Designing a nanobody against a Synergistales metallohydrolase

The target is a D-Ala-D-Ala carboxypeptidase family metallohydrolase from Synergistales.

Target sequence: MKNKVNLMQLTPHFNLSEFQCKCCCHVKIWAPLLHHLEALRLFWKNPLVITSGFRCLRHNKKVGGVAHSLHTQGRAVDVVVMKSRQTFFCKLAKKAGFTSIIAYGKRNFVHLALKTERSYRE

Starting nanobody, numbered sequentially along the chain: QVQLVESGGGLVQPGGSLRLSCAASGFTSSLYSRRNMGWFRQAPGQGLEAVAAIDSSGSETYYADSVKGRFTISRDNSKNTLYLQMNSLRAEDTAVYYCAALPPRRGRSPDFTTYWGQGTLVTVSS

In silico complex, binder last:
Amino acid sequence: MKNKVNLMQLTPHFNLSEFQCKCCCHVKIWAPLLHHLEALRLFWKNPLVITSGFRCLRHNKKVGGVAHSLHTQGRAVDVVVMKSRQTFFCKLAKKAGFTSIIAYGKRNFVHLALKTERSYRE
Amino acid sequence: QVQLVESGGGLVQPGGSLRLSCAASGFTSSLYSRRNMGWFRQAPGQGLEAVAAIDSSGSETYYADSVKGRFTISRDNSKNTLYLQMNSLRAEDTAVYYCAALPPRRGRSPDFTTYWGQGTLVTVSS
């Protein structure tokens, strides 16, 4: 499954393919999420490896996501962060403006989300 | 001040056509011509999805699979304008359509901001 329109560089460090649903390759992403991820990328100074971005409803159920998950709304991402670096990463994520930050030390990732803002111009 | 303003939306029957325009202002002509541009859409309650994109020169175009063969993106850099010709419209194309001026590659400009228009509504109703 390929969606070449998602390969266009959308922001300086990200294209949409990094966020597409793993089962269907669709991506529906809330634009402020990308803005905040760019800020975090600059603070972190290392690549952000996205393991989960947008999830279609079928994929969300398959992976055990809750109903109304912010991933199904394009408002959340899971980022690879080694446990030893998670405390520092989460401080930077808060500085970058994420309103939900949940660290999963055993699984070496951090969940980042934006709960309330619309996806059009700020 | 940079602004993008979409126009050309409206109500159309399935199988119909619409042409969207996006007028850019507040860019210098050289700054506009260095940016890749895209059309995005958002159905009610959903996030944005990419519809089509075009590189800064206009030579390379990209389409979502759902619109390939039906939609054509183009640009006129002398008028700072982006276009989307939408043919063979379907009910699932109903959305607010946004144009976006994508950032240049890092190191070509200090301005990394993605600029978004306020959108134009397209309703395809049988």

All structures and binding outcomes here are computational predictions, and none comes from an experiment.

The first variant, Phe112Tyr, is predicted to bind about as well as the parent sequence, meaning the best design so far. Either ring at this position in the binder's CDR3 loop rests against target Pro12. The added hydroxyl finds no new partner, and Phe112 stays.

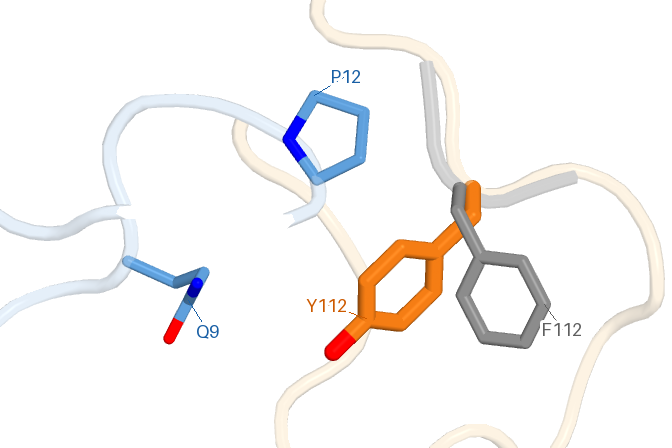
Phe112Tyr, with the old side chain in gray laid onto the new pose, the new one in orange, and target Gln9 and Pro12 in blue. Throughout, dashed lines are the polar contacts of just the one model drawn; only those that persist from model to model count as bonds in the text.

With Leu102Phe, predicted binding worsens. This CDR3 leucine lies against target Leu10, whereas the phenylalanine variant cannot be placed reliably on the target. A larger, rigid ring may be hard to accommodate here.

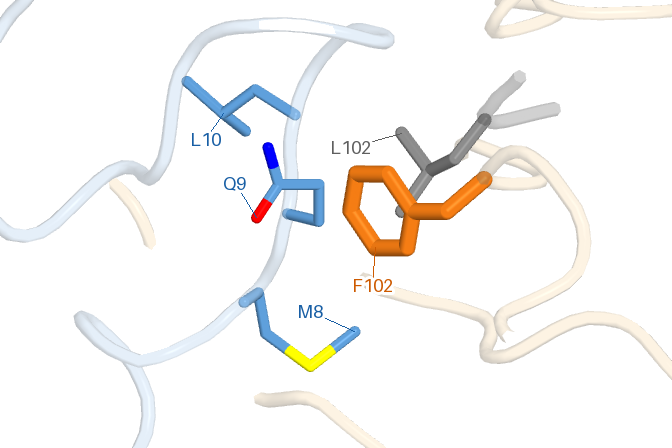
Leu102Phe, with target Met8, Gln9 and Leu10.

Carrying Arg35Tyr, the binder is expected to bind less well than the parent sequence. The arginine, in CDR1, has no consistent contact with the target, yet replacing it leaves the binding mode uncertain. The contacts do not explain this loss.

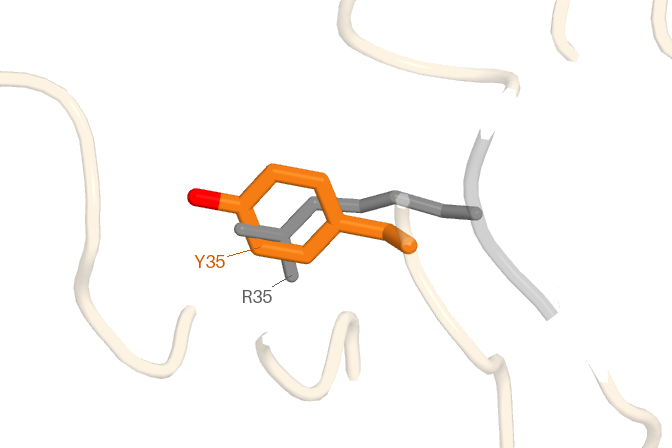
Arg35Tyr, with no target residue near enough to draw.

For Thr114Arg, computed affinity is roughly maintained. The CDR3 threonine hydrogen-bonds to the backbone of target Leu10, while arginine finds no lasting partner, and binder Leu102 also loses its contact with that leucine. Why these losses cost so little is unclear. Thr114 stays.

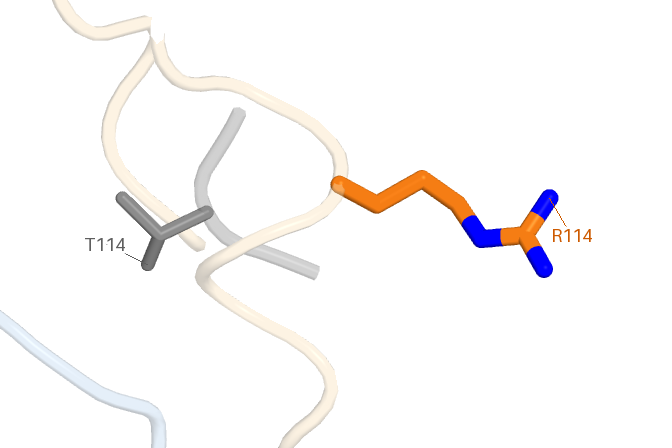
Thr114Arg, with the old binder laid onto the new pose and no target residue within drawing range.

The modeled complex suggests that Leu102Asn greatly tightens binding. Where leucine leaned on target Leu10, asparagine lies against target Met8 and Gln9 and hydrogen-bonds to the Gln9 backbone. Asparagine is compact, and its amide can pair with exposed main-chain groups, as the side chains of leucine and phenylalanine cannot. That plausibly explains its advantage beside this target loop.

The binder also shifts on the target, so the gain may reach beyond one bond. Target Met8 leaves binder Asn36, Ala53 and Tyr62 and meets framework Phe40, while binder Thr114 gains a hydrogen bond to the backbone of target Gln9. This variant becomes the parent sequence.

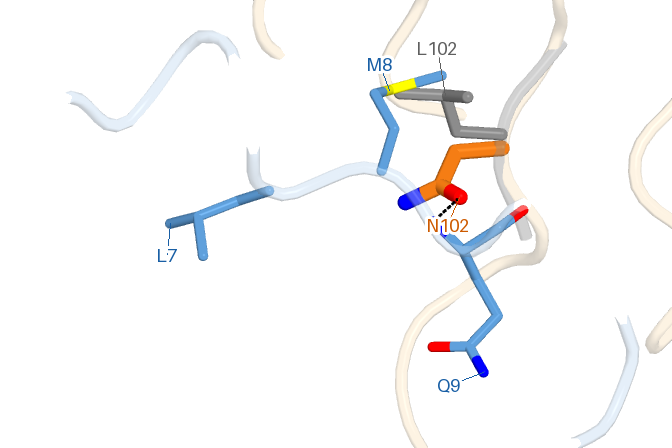
Leu102Asn, with the old binder laid onto the new pose, beside target Leu7, Met8 and Gln9.

Against this parent sequence, Tyr62Val is predicted to bind far worse. The tyrosine, in CDR2, sits against target Lys4 and Val5, and valine touches both as well. Keeping the same neighbors need not mean keeping the same fit: a small branched side chain probably covers less of them than a broad ring does.

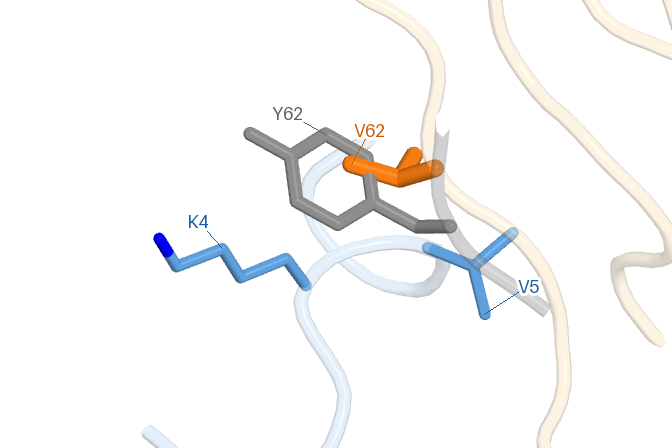
Tyr62Val, with target Lys4 and Val5.

With Tyr62Leu, modeled binding worsens sharply. Tyrosine's contacts with target Lys4 and Val5 give way to a complex with no dependable arrangement. Leucine is hydrophobic and larger than valine, which suggests that nonpolar bulk alone cannot replace the flat ring.

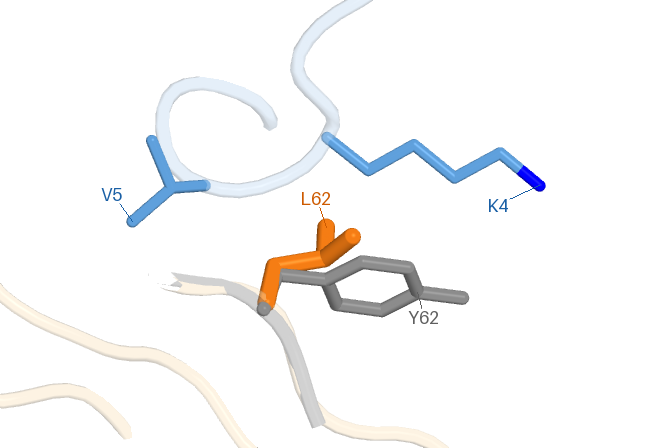
Tyr62Leu laid onto the earlier design's pose, with target Lys4 and Val5.

Carrying Tyr62Lys, the binder is severely impaired in predicted binding. Its position on the target becomes uncertain, so no new contacts can be assigned. The change removes the ring from target Lys4 and Val5 and puts a positive charge near that lysine, which may add repulsion.

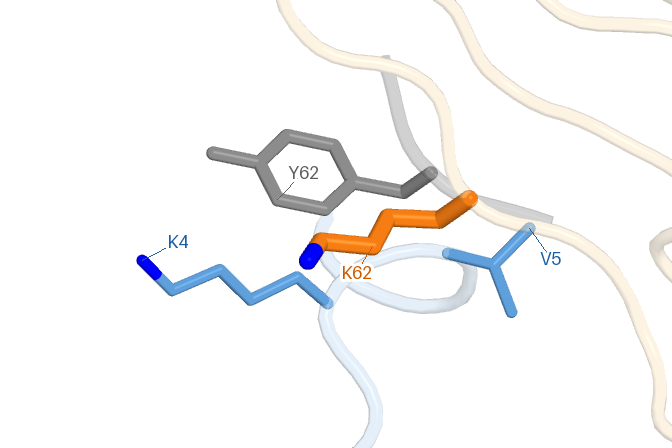
Tyr62Lys, with target Lys4 and Val5.

For Tyr62Thr, computed affinity falls. Threonine still reaches target Lys4 and Val5, presumably with less surface than tyrosine offers. The loss is milder than with the similarly shaped valine, a difference the contacts leave unexplained.

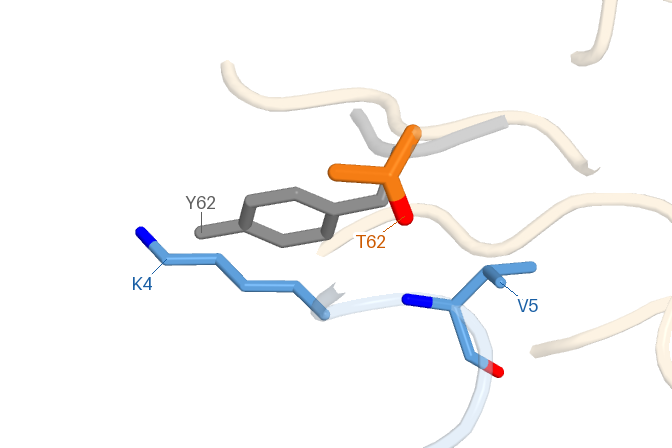
Tyr62Thr, with target Lys4 and Val5.

The model suggests that Ala53Leu greatly loosens binding. In the parent sequence this CDR2 alanine rests against target Val5, but with leucine no convincing complex emerges. A methyl group may already fill the available space, leaving no room for three more carbons.

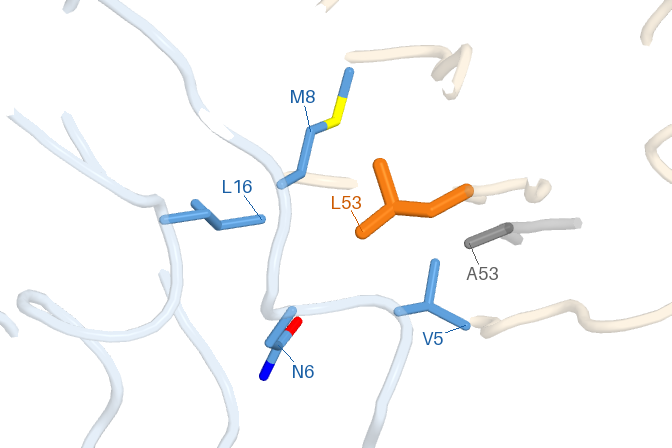
Ala53Leu, with target Val5, Asn6, Met8 and Leu16.

Tyr62Arg is predicted to be far worse than the parent sequence. The tyrosine that covered target Lys4 and Val5 is gone, and the binder has no well-defined placement. Arginine has a flat end group, but it is positively charged and sits on a long, flexible chain, probably making it a poor substitute beside a lysine.

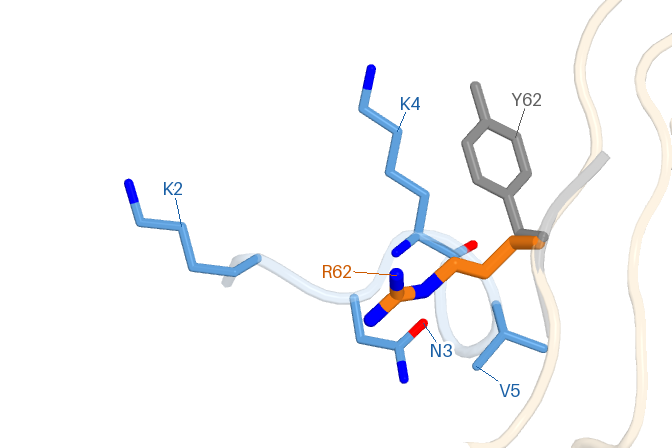
Tyr62Arg laid onto the earlier design's pose, with target Lys2, Asn3, Lys4 and Val5.

With Tyr62Gly, expected binding drops steeply. Glycine loses the contact with target Lys4 and only grazes Val5. This supports the idea that the tyrosine side chain supplies important packing, although glycine could also make the binder's backbone more flexible. Tyr62 stays.

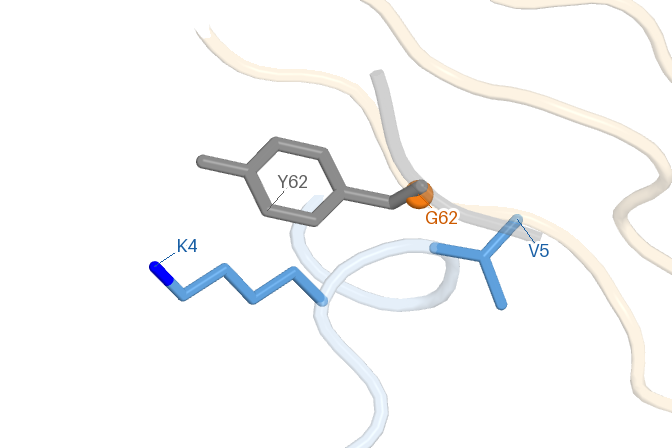
Tyr62Gly, with target Lys4 and Val5.

Carrying Gly38Leu, the binder is predicted to bind much more weakly. This CDR1 glycine just brushes target Met8, and the leucine variant has no trustworthy bound arrangement. A faint contact need not mean empty space: leucine may crowd the target or disturb the nanobody's own fold.

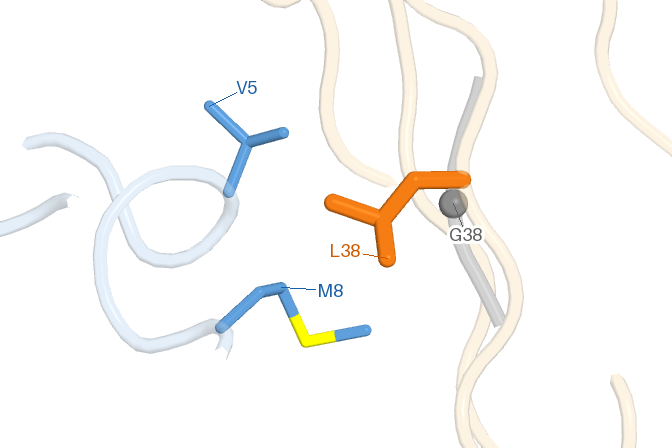
Gly38Leu, with target Val5 and Met8.

For Ala100Leu, computed affinity improves. The CDR3 alanine scarcely reaches target Met8, whereas leucine settles against it. Methionine's flexible, nonpolar side chain suits a hydrophobic partner, and the longer reach probably fills a gap. Elsewhere, binder Leu48 gains contact with target Ala31, binder Tyr62 with target Asn3, and binder Asp65 forms a hydrogen bond to target His26. The change joins Leu102Asn in the parent sequence.

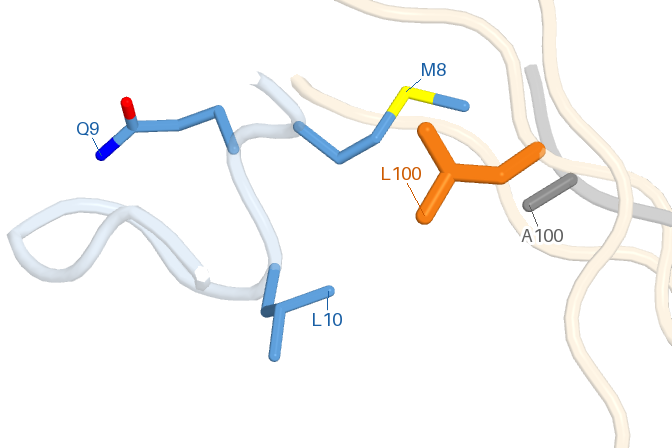
Ala100Leu, with target Met8, Gln9 and Leu10.

The modeled complex suggests that Thr114Ile greatly weakens binding. Threonine touches target Gln9 and hydrogen-bonds to its backbone. Isoleucine spreads across target Gln9, Leu10 and Thr11, but it has no hydroxyl, and the bond disappears. Although binder Asn102 gains packing against target Gln9, binder Leu48 loses target Ala31, and the hydrogen bonds from binder Tyr63 and Asp65 to target Asn3 and His26, respectively, are lost too.

Threonine may therefore help seat the whole interface. The tolerance of Thr114Arg came before the binder shifted, so this role may be specific to the later arrangement. Thr114 is kept.

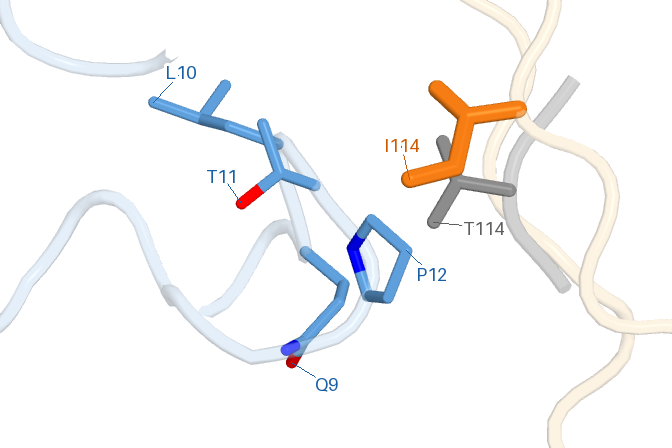
Thr114Ile, with target Gln9, Leu10, Thr11 and Pro12.

The best design overall is Ala100Leu/Leu102Asn, which has a confidently modeled interface and is predicted to bind far better than the starting nanobody.

Final sequence: QVQLVESGGGLVQPGGSLRLSCAASGFTSSLYSRRNMGWFRQAPGQGLEAVAAIDSSGSETYYADSVKGRFTISRDNSKNTLYLQMNSLRAEDTAVYYCLANPPRRGRSPDFTTYWGQGTLVTVSS

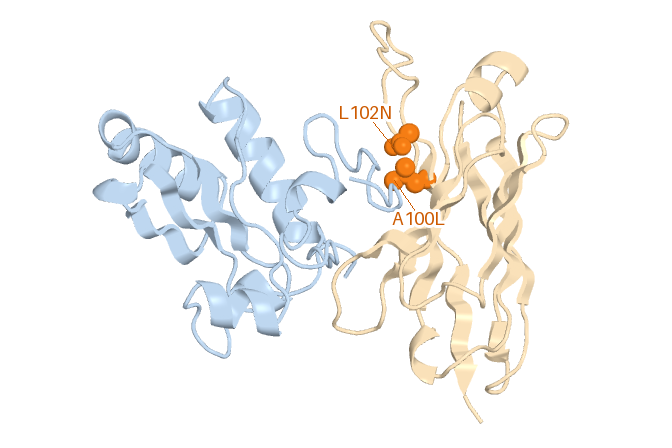
The whole final complex, with the target in pale blue, the binder in pale orange and the Ala100Leu/Leu102Asn side chains as orange spheres.

The predictions favor a binder that pairs with the backbone of the target loop from Leu7 to Leu10 while covering its nonpolar side chains. In the final model, binder Asn102 hydrogen-bonds to the main chain of target Leu7 and Gln9, Thr114 to that of Gln9, and Trp116 to that of Leu10. Compact polar side chains are thus preferred at binder positions 102 and 114. Hydrophobic cover comes from binder Leu100 on target Met8, and from binder Phe40 on target Met8, Leu10 and Leu16. At binder position 62, tyrosine lies along target Asn3, Lys4 and Val5 and is favored over every replacement tried, though none of those was aromatic.

The framework adds hydrogen bonds from Gln46 to target Lys28, Asp65 to target His26, the Tyr63 backbone to target Asn3, and the Leu48 backbone to that of target Ile29. These positions were not varied, so their preferences are unknown.

For the binder, the predictions favor keeping Gly38 and Ala53 small and retaining Arg35. They argue against phenylalanine at 102, against small, aliphatic or positively charged residues at 62, and against trading the hydroxyl of Thr114 for extra hydrophobic contact.